The target is uL29, a protein of the large ribosomal subunit, here from a Deltaproteobacteria bacterium. The site is a helical surface where exposed phenylalanines sit among charged side chains, and the binder is a nanobody. Every structure and binding effect described here is computed, and nothing has been measured.

Target sequence: MKAREFRNMDPEQIKNEIRNLKESLFKLRFQHFTGQLDNPMKLRNTRRDLARAYTVLREKLGQKDISNKKSK

Starting nanobody: EVQLVESGGGLVQPGGSLRLSCAASGRSISDFDMAWFRQAPGQEREFVAGISWSGRTTLYADSVRGRFTNSRDNSKNTLYLQMNSLRAEDTAVYYCAAEDLDLFTVGPLDFDFDYWGQGTLVTVSS

Numbering runs sequentially along each chain, with no antibody scheme. At the outset, the nanobody's CDR2 surrounds target Glu23 with polar groups, while its CDR3 reaches target Lys22, Arg29, Phe33, Arg47 and Tyr54. Target Phe26 and Phe30 offer a hydrophobic patch. Each step alters the baseline, meaning the best design so far. Replaced residues always belong to the binder, and the partners they touch belong to the target.

The model suggests that leucine in place of Ser52, in CDR2, leaves affinity far lower than before. Serine hydrogen-bonds to Glu23 while resting against Phe26, and the variant cannot be placed reliably. Leucine has no hydroxyl and probably needs more room than this spot offers. The baseline stands.

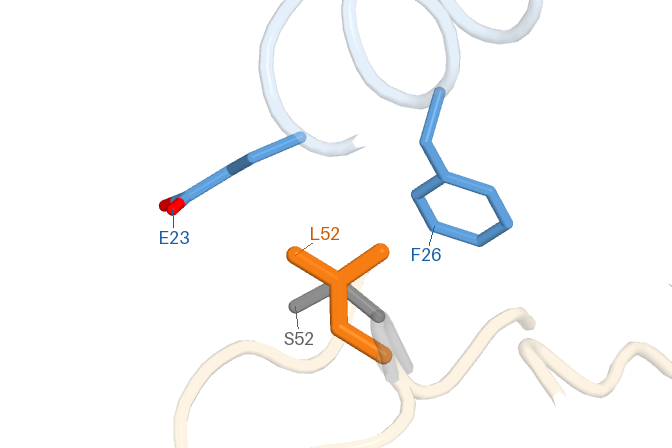
Leucine in place of Ser52 beside Glu23 and Phe26, with the old side chain gray, the new one orange and target residues blue. In every panel, a dashed line is a polar contact in that particular model; only those that persist from model to model count as bonds in the text.

With tyrosine in place of Met34 (CDR1) and glutamate in place of Val106 (CDR3), the predicted binding outlook is negative. Position 34 only grazes Phe26 either way. Valine lies against Arg47, whereas glutamate makes a backbone hydrogen bond to it, without the salt bridge the charges might suggest. Either replacement could be responsible, and neither is kept.

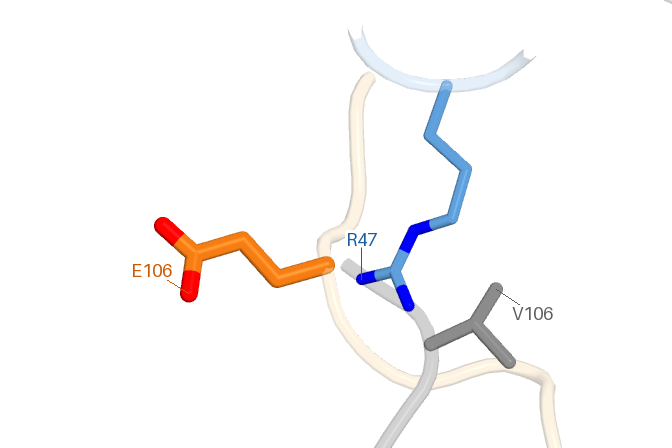
Glutamate in place of Val106 near Arg47, with the old binder laid onto the new pose.

Phenylalanine in place of Asp33, in CDR1, is predicted to yield a much looser binder and is dropped. Aspartate sits against Phe26, so an aromatic neighbor might seem a natural fit, yet no dependable pose emerges. A large, wholly nonpolar ring may be hard to accommodate here.

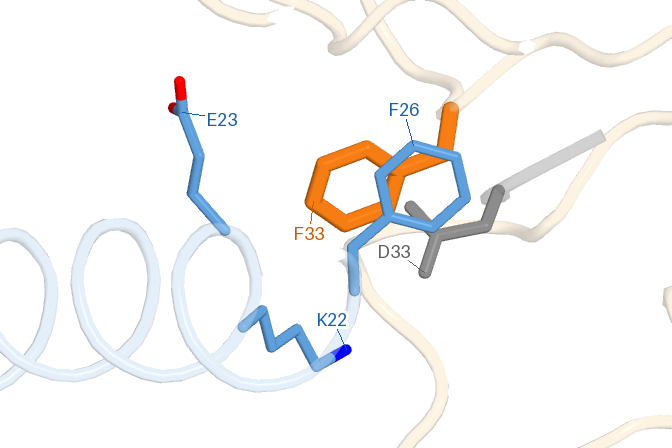
Phenylalanine in place of Asp33, with Lys22, Glu23 and Phe26.

With asparagine in place of Ser52, modelled engagement of the target wanes. Asparagine could in principle donate a hydrogen bond to Glu23 as serine does, but the binding arrangement becomes uncertain. Polarity alone seems insufficient, which points to size or geometry. Serine stays.

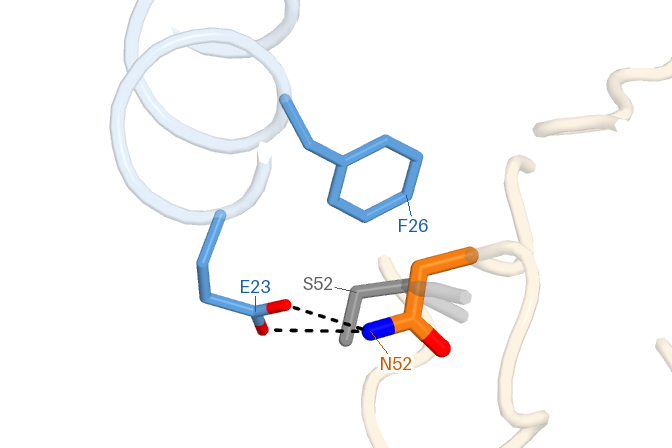
Asparagine in place of Ser52, next to Glu23 and Phe26.

The model suggests that aspartate in place of Ser54 (CDR2), with asparagine in place of Gly107 (CDR3), leaves affinity far lower. Ser54 hydrogen-bonds to Glu23, Gly107 has no consistent partner, and the variant finds no trustworthy pose. Repulsion between two carboxylates is plausible, though losing glycine's flexibility could also matter. Both are discarded.

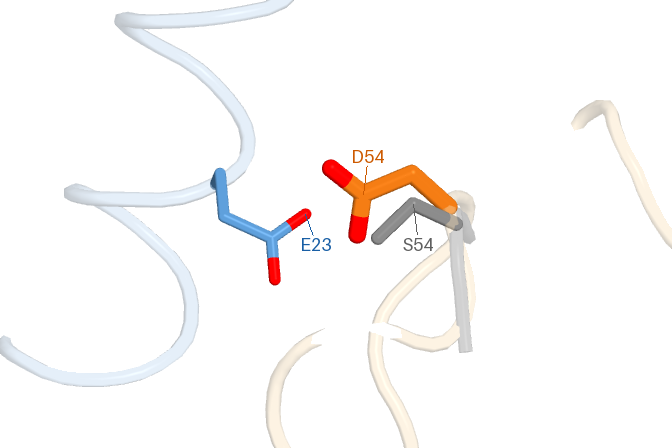
Aspartate in place of Ser54 near Glu23, with the variant laid onto the earlier design's pose.

For tyrosine in place of Asp102 and arginine in place of Asp110, both in CDR3, the predicted outlook is positive, and the pair enters the baseline. Asp102 only brushes Lys22 and Tyr54, whereas tyrosine lies along Lys15, Ile18 and Arg19, hydrogen-bonding to the last. Position 110 trades contact with Phe33 for a backbone hydrogen bond to Arg29. The pose shifts, binder Glu99 gains a salt bridge with Lys22, and binder Val106 leaves Arg47. With so much moving, neither replacement can take the credit.

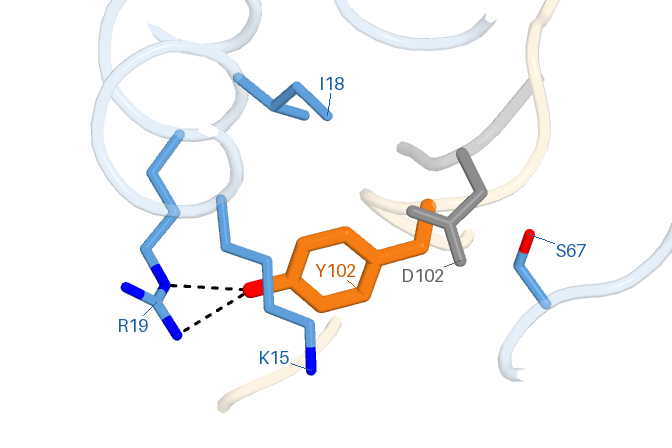
Tyrosine in place of Asp102 with Lys15, Ile18 and Arg19, the old binder laid onto the new pose.

Phenylalanine in place of Arg56, in CDR2, is expected to yield a binder roughly equivalent to the baseline, which stays. The salt bridge with Glu23 gives way to a glancing contact. Binder Arg110 also loses its bond to Arg29, and binder Phe111 its contact with Phe30. The salt bridge looks dispensable, perhaps because Glu23 has other donors.

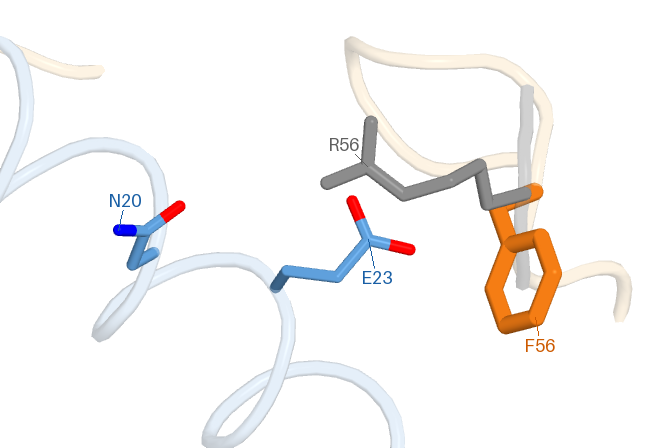
Phenylalanine in place of Arg56, near Asn20 and Glu23.

With histidine in place of Ser52, predicted engagement falls sharply, so serine remains. No credible pose replaces the one in which serine touches both Glu23 and Phe26. Like leucine and asparagine, histidine is larger than serine, which strengthens the inference that space is tight.

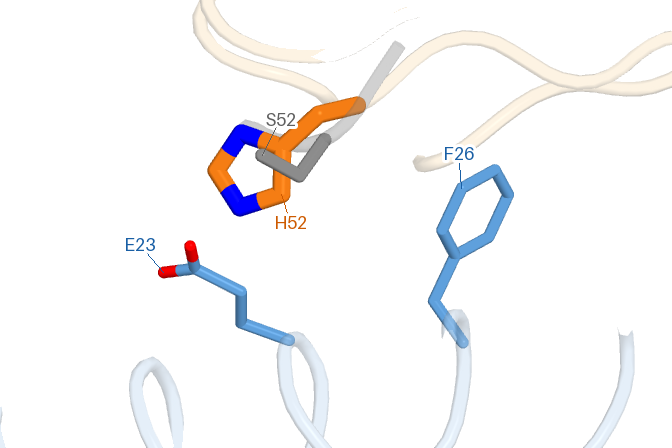
Histidine in place of Ser52, alongside Glu23 and Phe26.

The model suggests that phenylalanine in place of Ser54, with aspartate in place of Gly107, leaves affinity far lower, and neither is retained. Phenylalanine cannot supply serine's hydrogen bond to Glu23, while glycine only skims Arg47. The variant's placement is unresolved. Both attempts at Ser54 remove its hydroxyl, but both also replace Gly107, so the causes remain entangled.

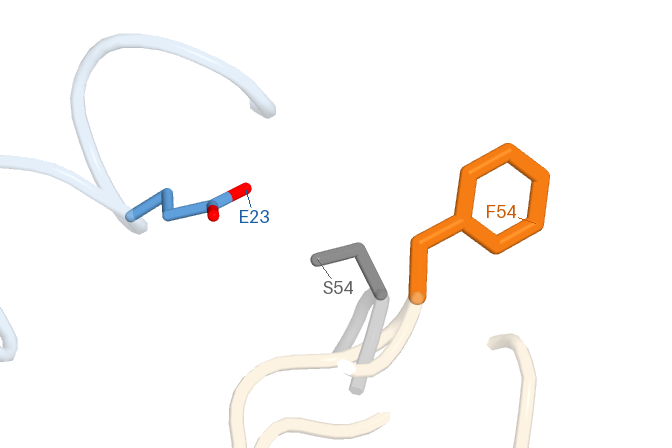
Phenylalanine in place of Ser54, near Glu23.

With lysine in place of Gly50 (CDR2) and tryptophan in place of Phe111 (CDR3), the computed outlook is negative. Lysine reaches Phe26, which glycine scarcely meets. However, Phe111 nestles against Arg29, Phe30 and Phe33, and tryptophan holds no lasting contact. The pose moves: binder Asp31 gains a salt bridge with Arg19, but binder Asp33 leaves Phe26, Phe47 leaves Phe30, and Thr57 loses its backbone bond to Glu23. The added bulk may displace the binder from the aromatic patch. The baseline holds.

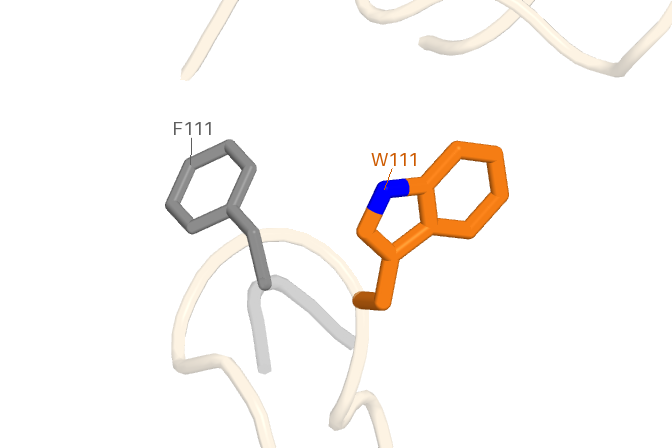
Tryptophan in place of Phe111, with the old binder laid onto the new pose and no target residue close enough to draw.

Tryptophan in place of Phe113, in CDR3, is predicted to yield a looser binder and is set aside. Phenylalanine sits against Phe26, while tryptophan makes only marginal contact. The larger ring apparently cannot settle into the same position.

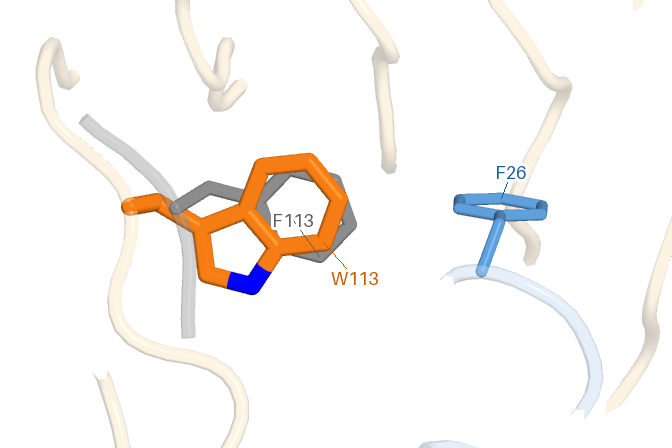
Tryptophan in place of Phe113, near Phe26.

With histidine in place of Asp33 and tyrosine in place of Phe104 (CDR3), modelled engagement strengthens, and both join the baseline. Histidine keeps the Phe26 contact, leans on Lys22 and hydrogen-bonds to its backbone, something phenylalanine's side chain could not do. Tyrosine retains Tyr54 but gives up Leu50 and Ala51. The new hydrogen bond is an attractive explanation, although the two effects are not separated.

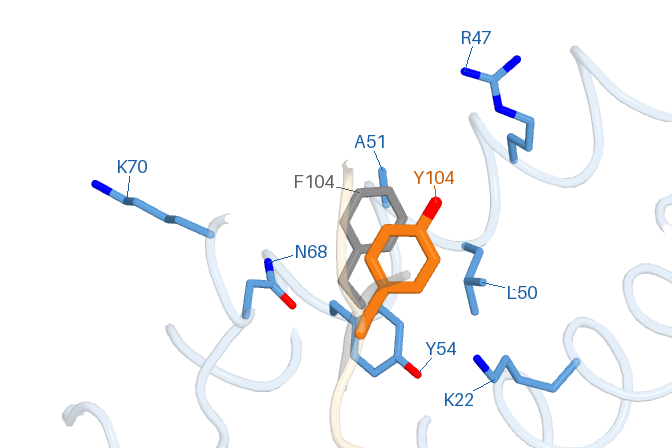
Tyrosine in place of Phe104, with surrounding residues including Lys22, Leu50, Ala51 and Tyr54.

The model suggests that aspartate in place of Tyr102, restoring the original residue, leaves affinity higher than before, and this becomes the baseline. Tyrosine's contacts with Lys15, Ile18 and Arg19 give way to a salt bridge with Arg19. Backbone hydrogen bonds appear from binder Ser30 to Arg19 and from binder Leu101 and Tyr104 to Lys22. Meanwhile, binder His33 stops leaning on Lys22, Thr57 leaves Phe26, and Glu99 loses its Lys22 salt bridge. Aspartate made no such bridge at the start, so its value probably depends on the intervening changes.

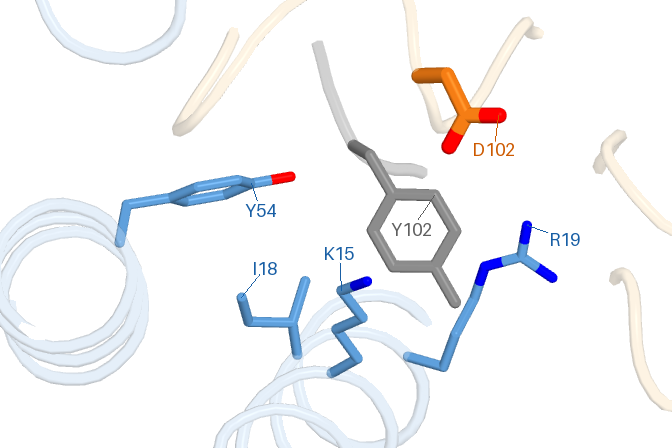
Aspartate in place of Tyr102, with Lys15, Ile18, Arg19 and Tyr54.

For arginine in place of Leu59 (CDR2) and tyrosine in place of Leu109 (CDR3), the predicted outlook is negative, so both leucines stay. Arginine keeps Phe30 but loses Phe26, and tyrosine keeps Leu43 and Arg47 but loses His32. Binder Thr57 regains Phe26, while binder Phe113 leaves it and Thr105 loses a backbone bond to Lys22. The leucines seem to fit their surroundings more closely, though either could account for the difference.

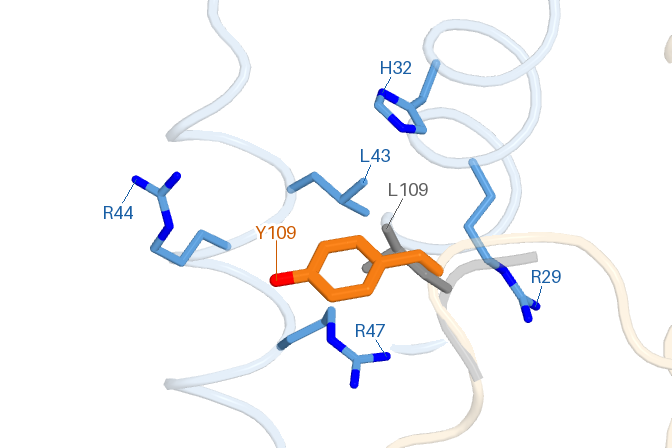
Tyrosine in place of Leu109, with Arg29, His32, Leu43 and Arg47.

Glutamine in place of Leu101, in CDR3, is expected to yield a much looser binder and is rejected. Leucine lies against Arg19 and Lys22, with a backbone bond to the latter, while glutamine merely rests on Lys22. Binder Ser30, Asp31 and Trp53 all lose polar links to Arg19, despite new contacts from binder Asp102 and Tyr104. Arginine and lysine have long hydrocarbon stems, and a nonpolar neighbor may hold them in position for other partners.

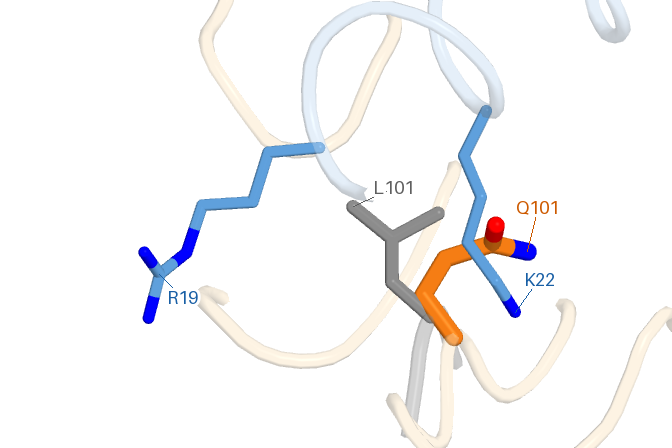
Glutamine in place of Leu101, beside Arg19 and Lys22.

With serine in place of Pro108 and glycine in place of Phe111, both in CDR3, predicted engagement weakens. Serine exchanges proline's backbone bond to Arg47 for a hydrogen bond to Tyr54. Glycine makes a backbone bond to Arg29 but forfeits the ring's contacts with Phe26, Arg29, Phe30 and Phe33. Nearby, binder Tyr104 and Thr105 lose backbone bonds to Lys22 as Leu103 gains one. Lost aromatic contact and a floppier loop are both plausible causes. The baseline is unchanged.

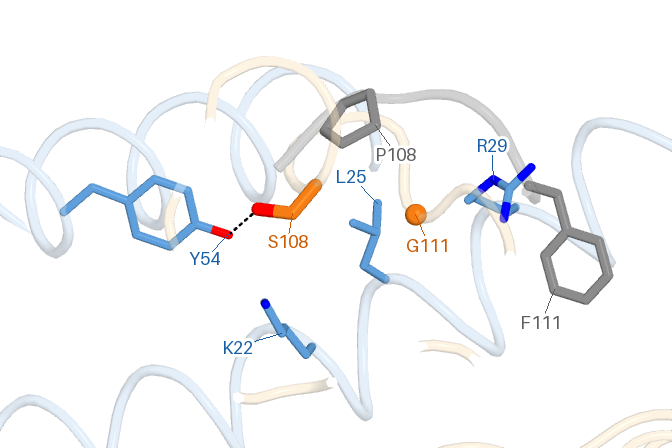
Glycine in place of Phe111 and serine in place of Pro108, with Lys22, Leu25, Arg29 and Tyr54, the old binder laid onto the new pose.

The model suggests that glutamine in place of His33, with serine in place of Thr105 (CDR3), leaves affinity about where it was, and neither is adopted. Glutamine reproduces histidine's bond to the Lys22 backbone and its Phe26 contact. Serine keeps Lys22 and Tyr54 but releases Lys69 and Lys70 in the target's tail. Among other rearrangements, binder Asp102 loses its Arg19 salt bridge. These lost contacts may not be essential, or other changes may offset them.

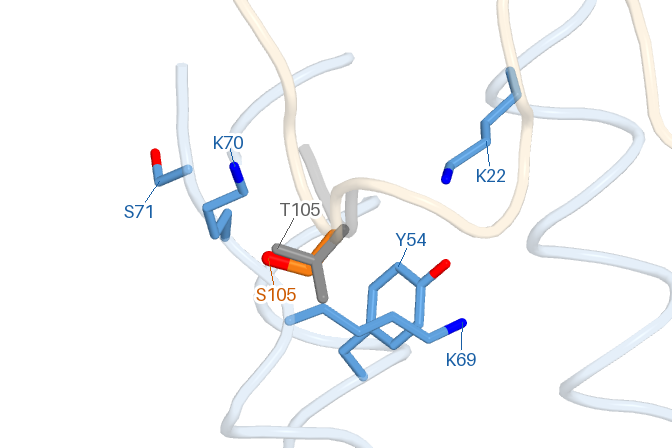
Serine in place of Thr105, with Lys22, Tyr54, Lys69 and Lys70.

With isoleucine in place of both Ser52 and Leu59, the predicted outlook is strongly negative, and the baseline stays. Serine's bond to Glu23 is no longer possible, leucine's fit against Phe26 and Phe30 may be disturbed, and no reliable complex forms. Earlier steps make position 52 the likelier cause, but isoleucine at 59 is never tested alone.

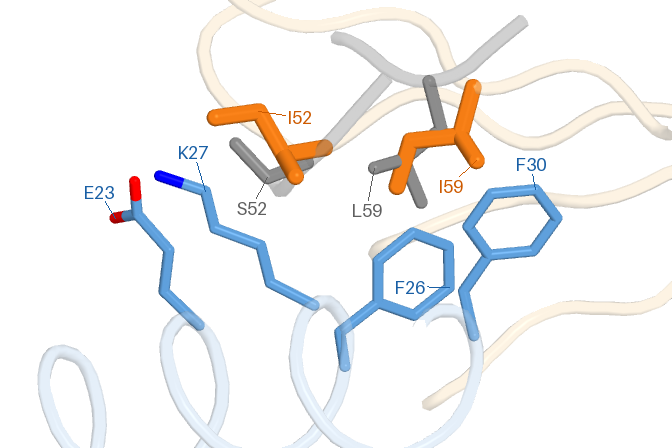
Isoleucine in place of Ser52 and Leu59, with Glu23, Phe26, Lys27 and Phe30.

Serine in place of Arg56 is predicted to yield a binder comparable to the baseline and is not taken up. Arginine here hydrogen-bonds to Asn20 and rests against Glu23, whereas serine hardly reaches Glu23. Together with the phenylalanine result, this suggests a tolerant position.

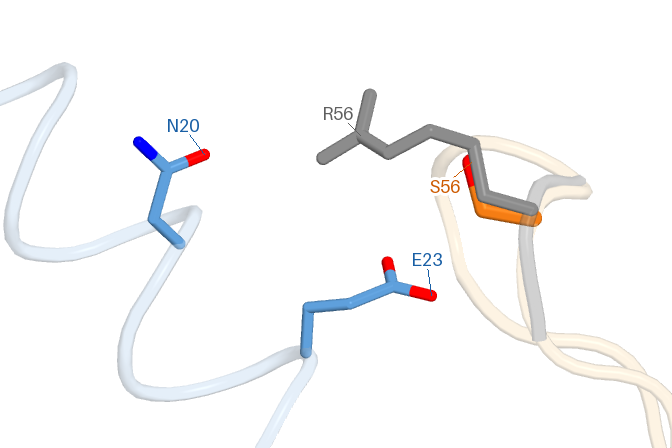
Serine in place of Arg56, near Asn20 and Glu23.

The best design overall carries histidine in place of Asp33, tyrosine in place of Phe104 and arginine in place of Asp110. It is predicted to bind far better than the starting nanobody, with a confidently modelled interface.

Final nanobody: EVQLVESGGGLVQPGGSLRLSCAASGRSISDFHMAWFRQAPGQEREFVAGISWSGRTTLYADSVRGRFTNSRDNSKNTLYLQMNSLRAEDTAVYYCAAEDLDLYTVGPLRFDFDYWGQGTLVTVSS

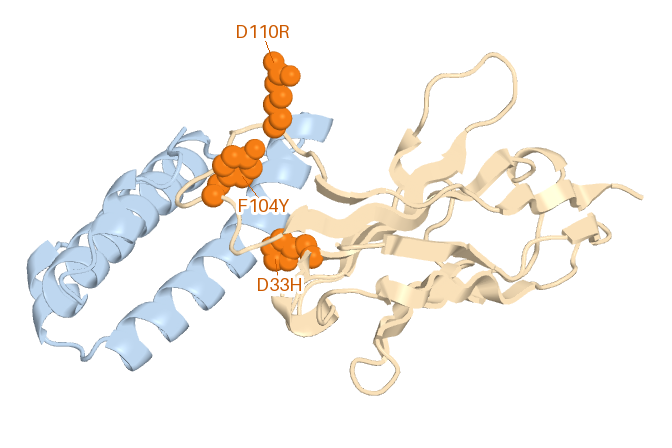
The whole final complex, with the target pale blue, the binder pale orange and side chains that differ from the start as orange spheres.

Around target Glu23, the predictions favor small hydrogen-bond donors, above all binder Ser52, supported by Ser54 and Thr57. Binder position 56 accepts quite different side chains. Against target Phe26, Phe30 and Phe33, they favor the existing hydrophobic residues, namely binder Phe47, Leu59, Phe111 and Phe113, with Leu109 covering nearby target His32, Leu43 and Arg47.

At target Arg19 and Lys22, the preferred combination is nonpolar binder Leu101, acidic Asp102 and a donor at position 33, such as histidine, that reaches the Lys22 backbone while touching Phe26. Binder Tyr104 and Arg110 belong to the best design, though their individual contributions are unknown.

The predictions argue against larger side chains at binder position 52, phenylalanine at 33, glutamine at 101 and tryptophan at 113. Replacing Ser54, Gly107, Leu59 or Phe111 also looks risky, although that evidence comes only from paired replacements.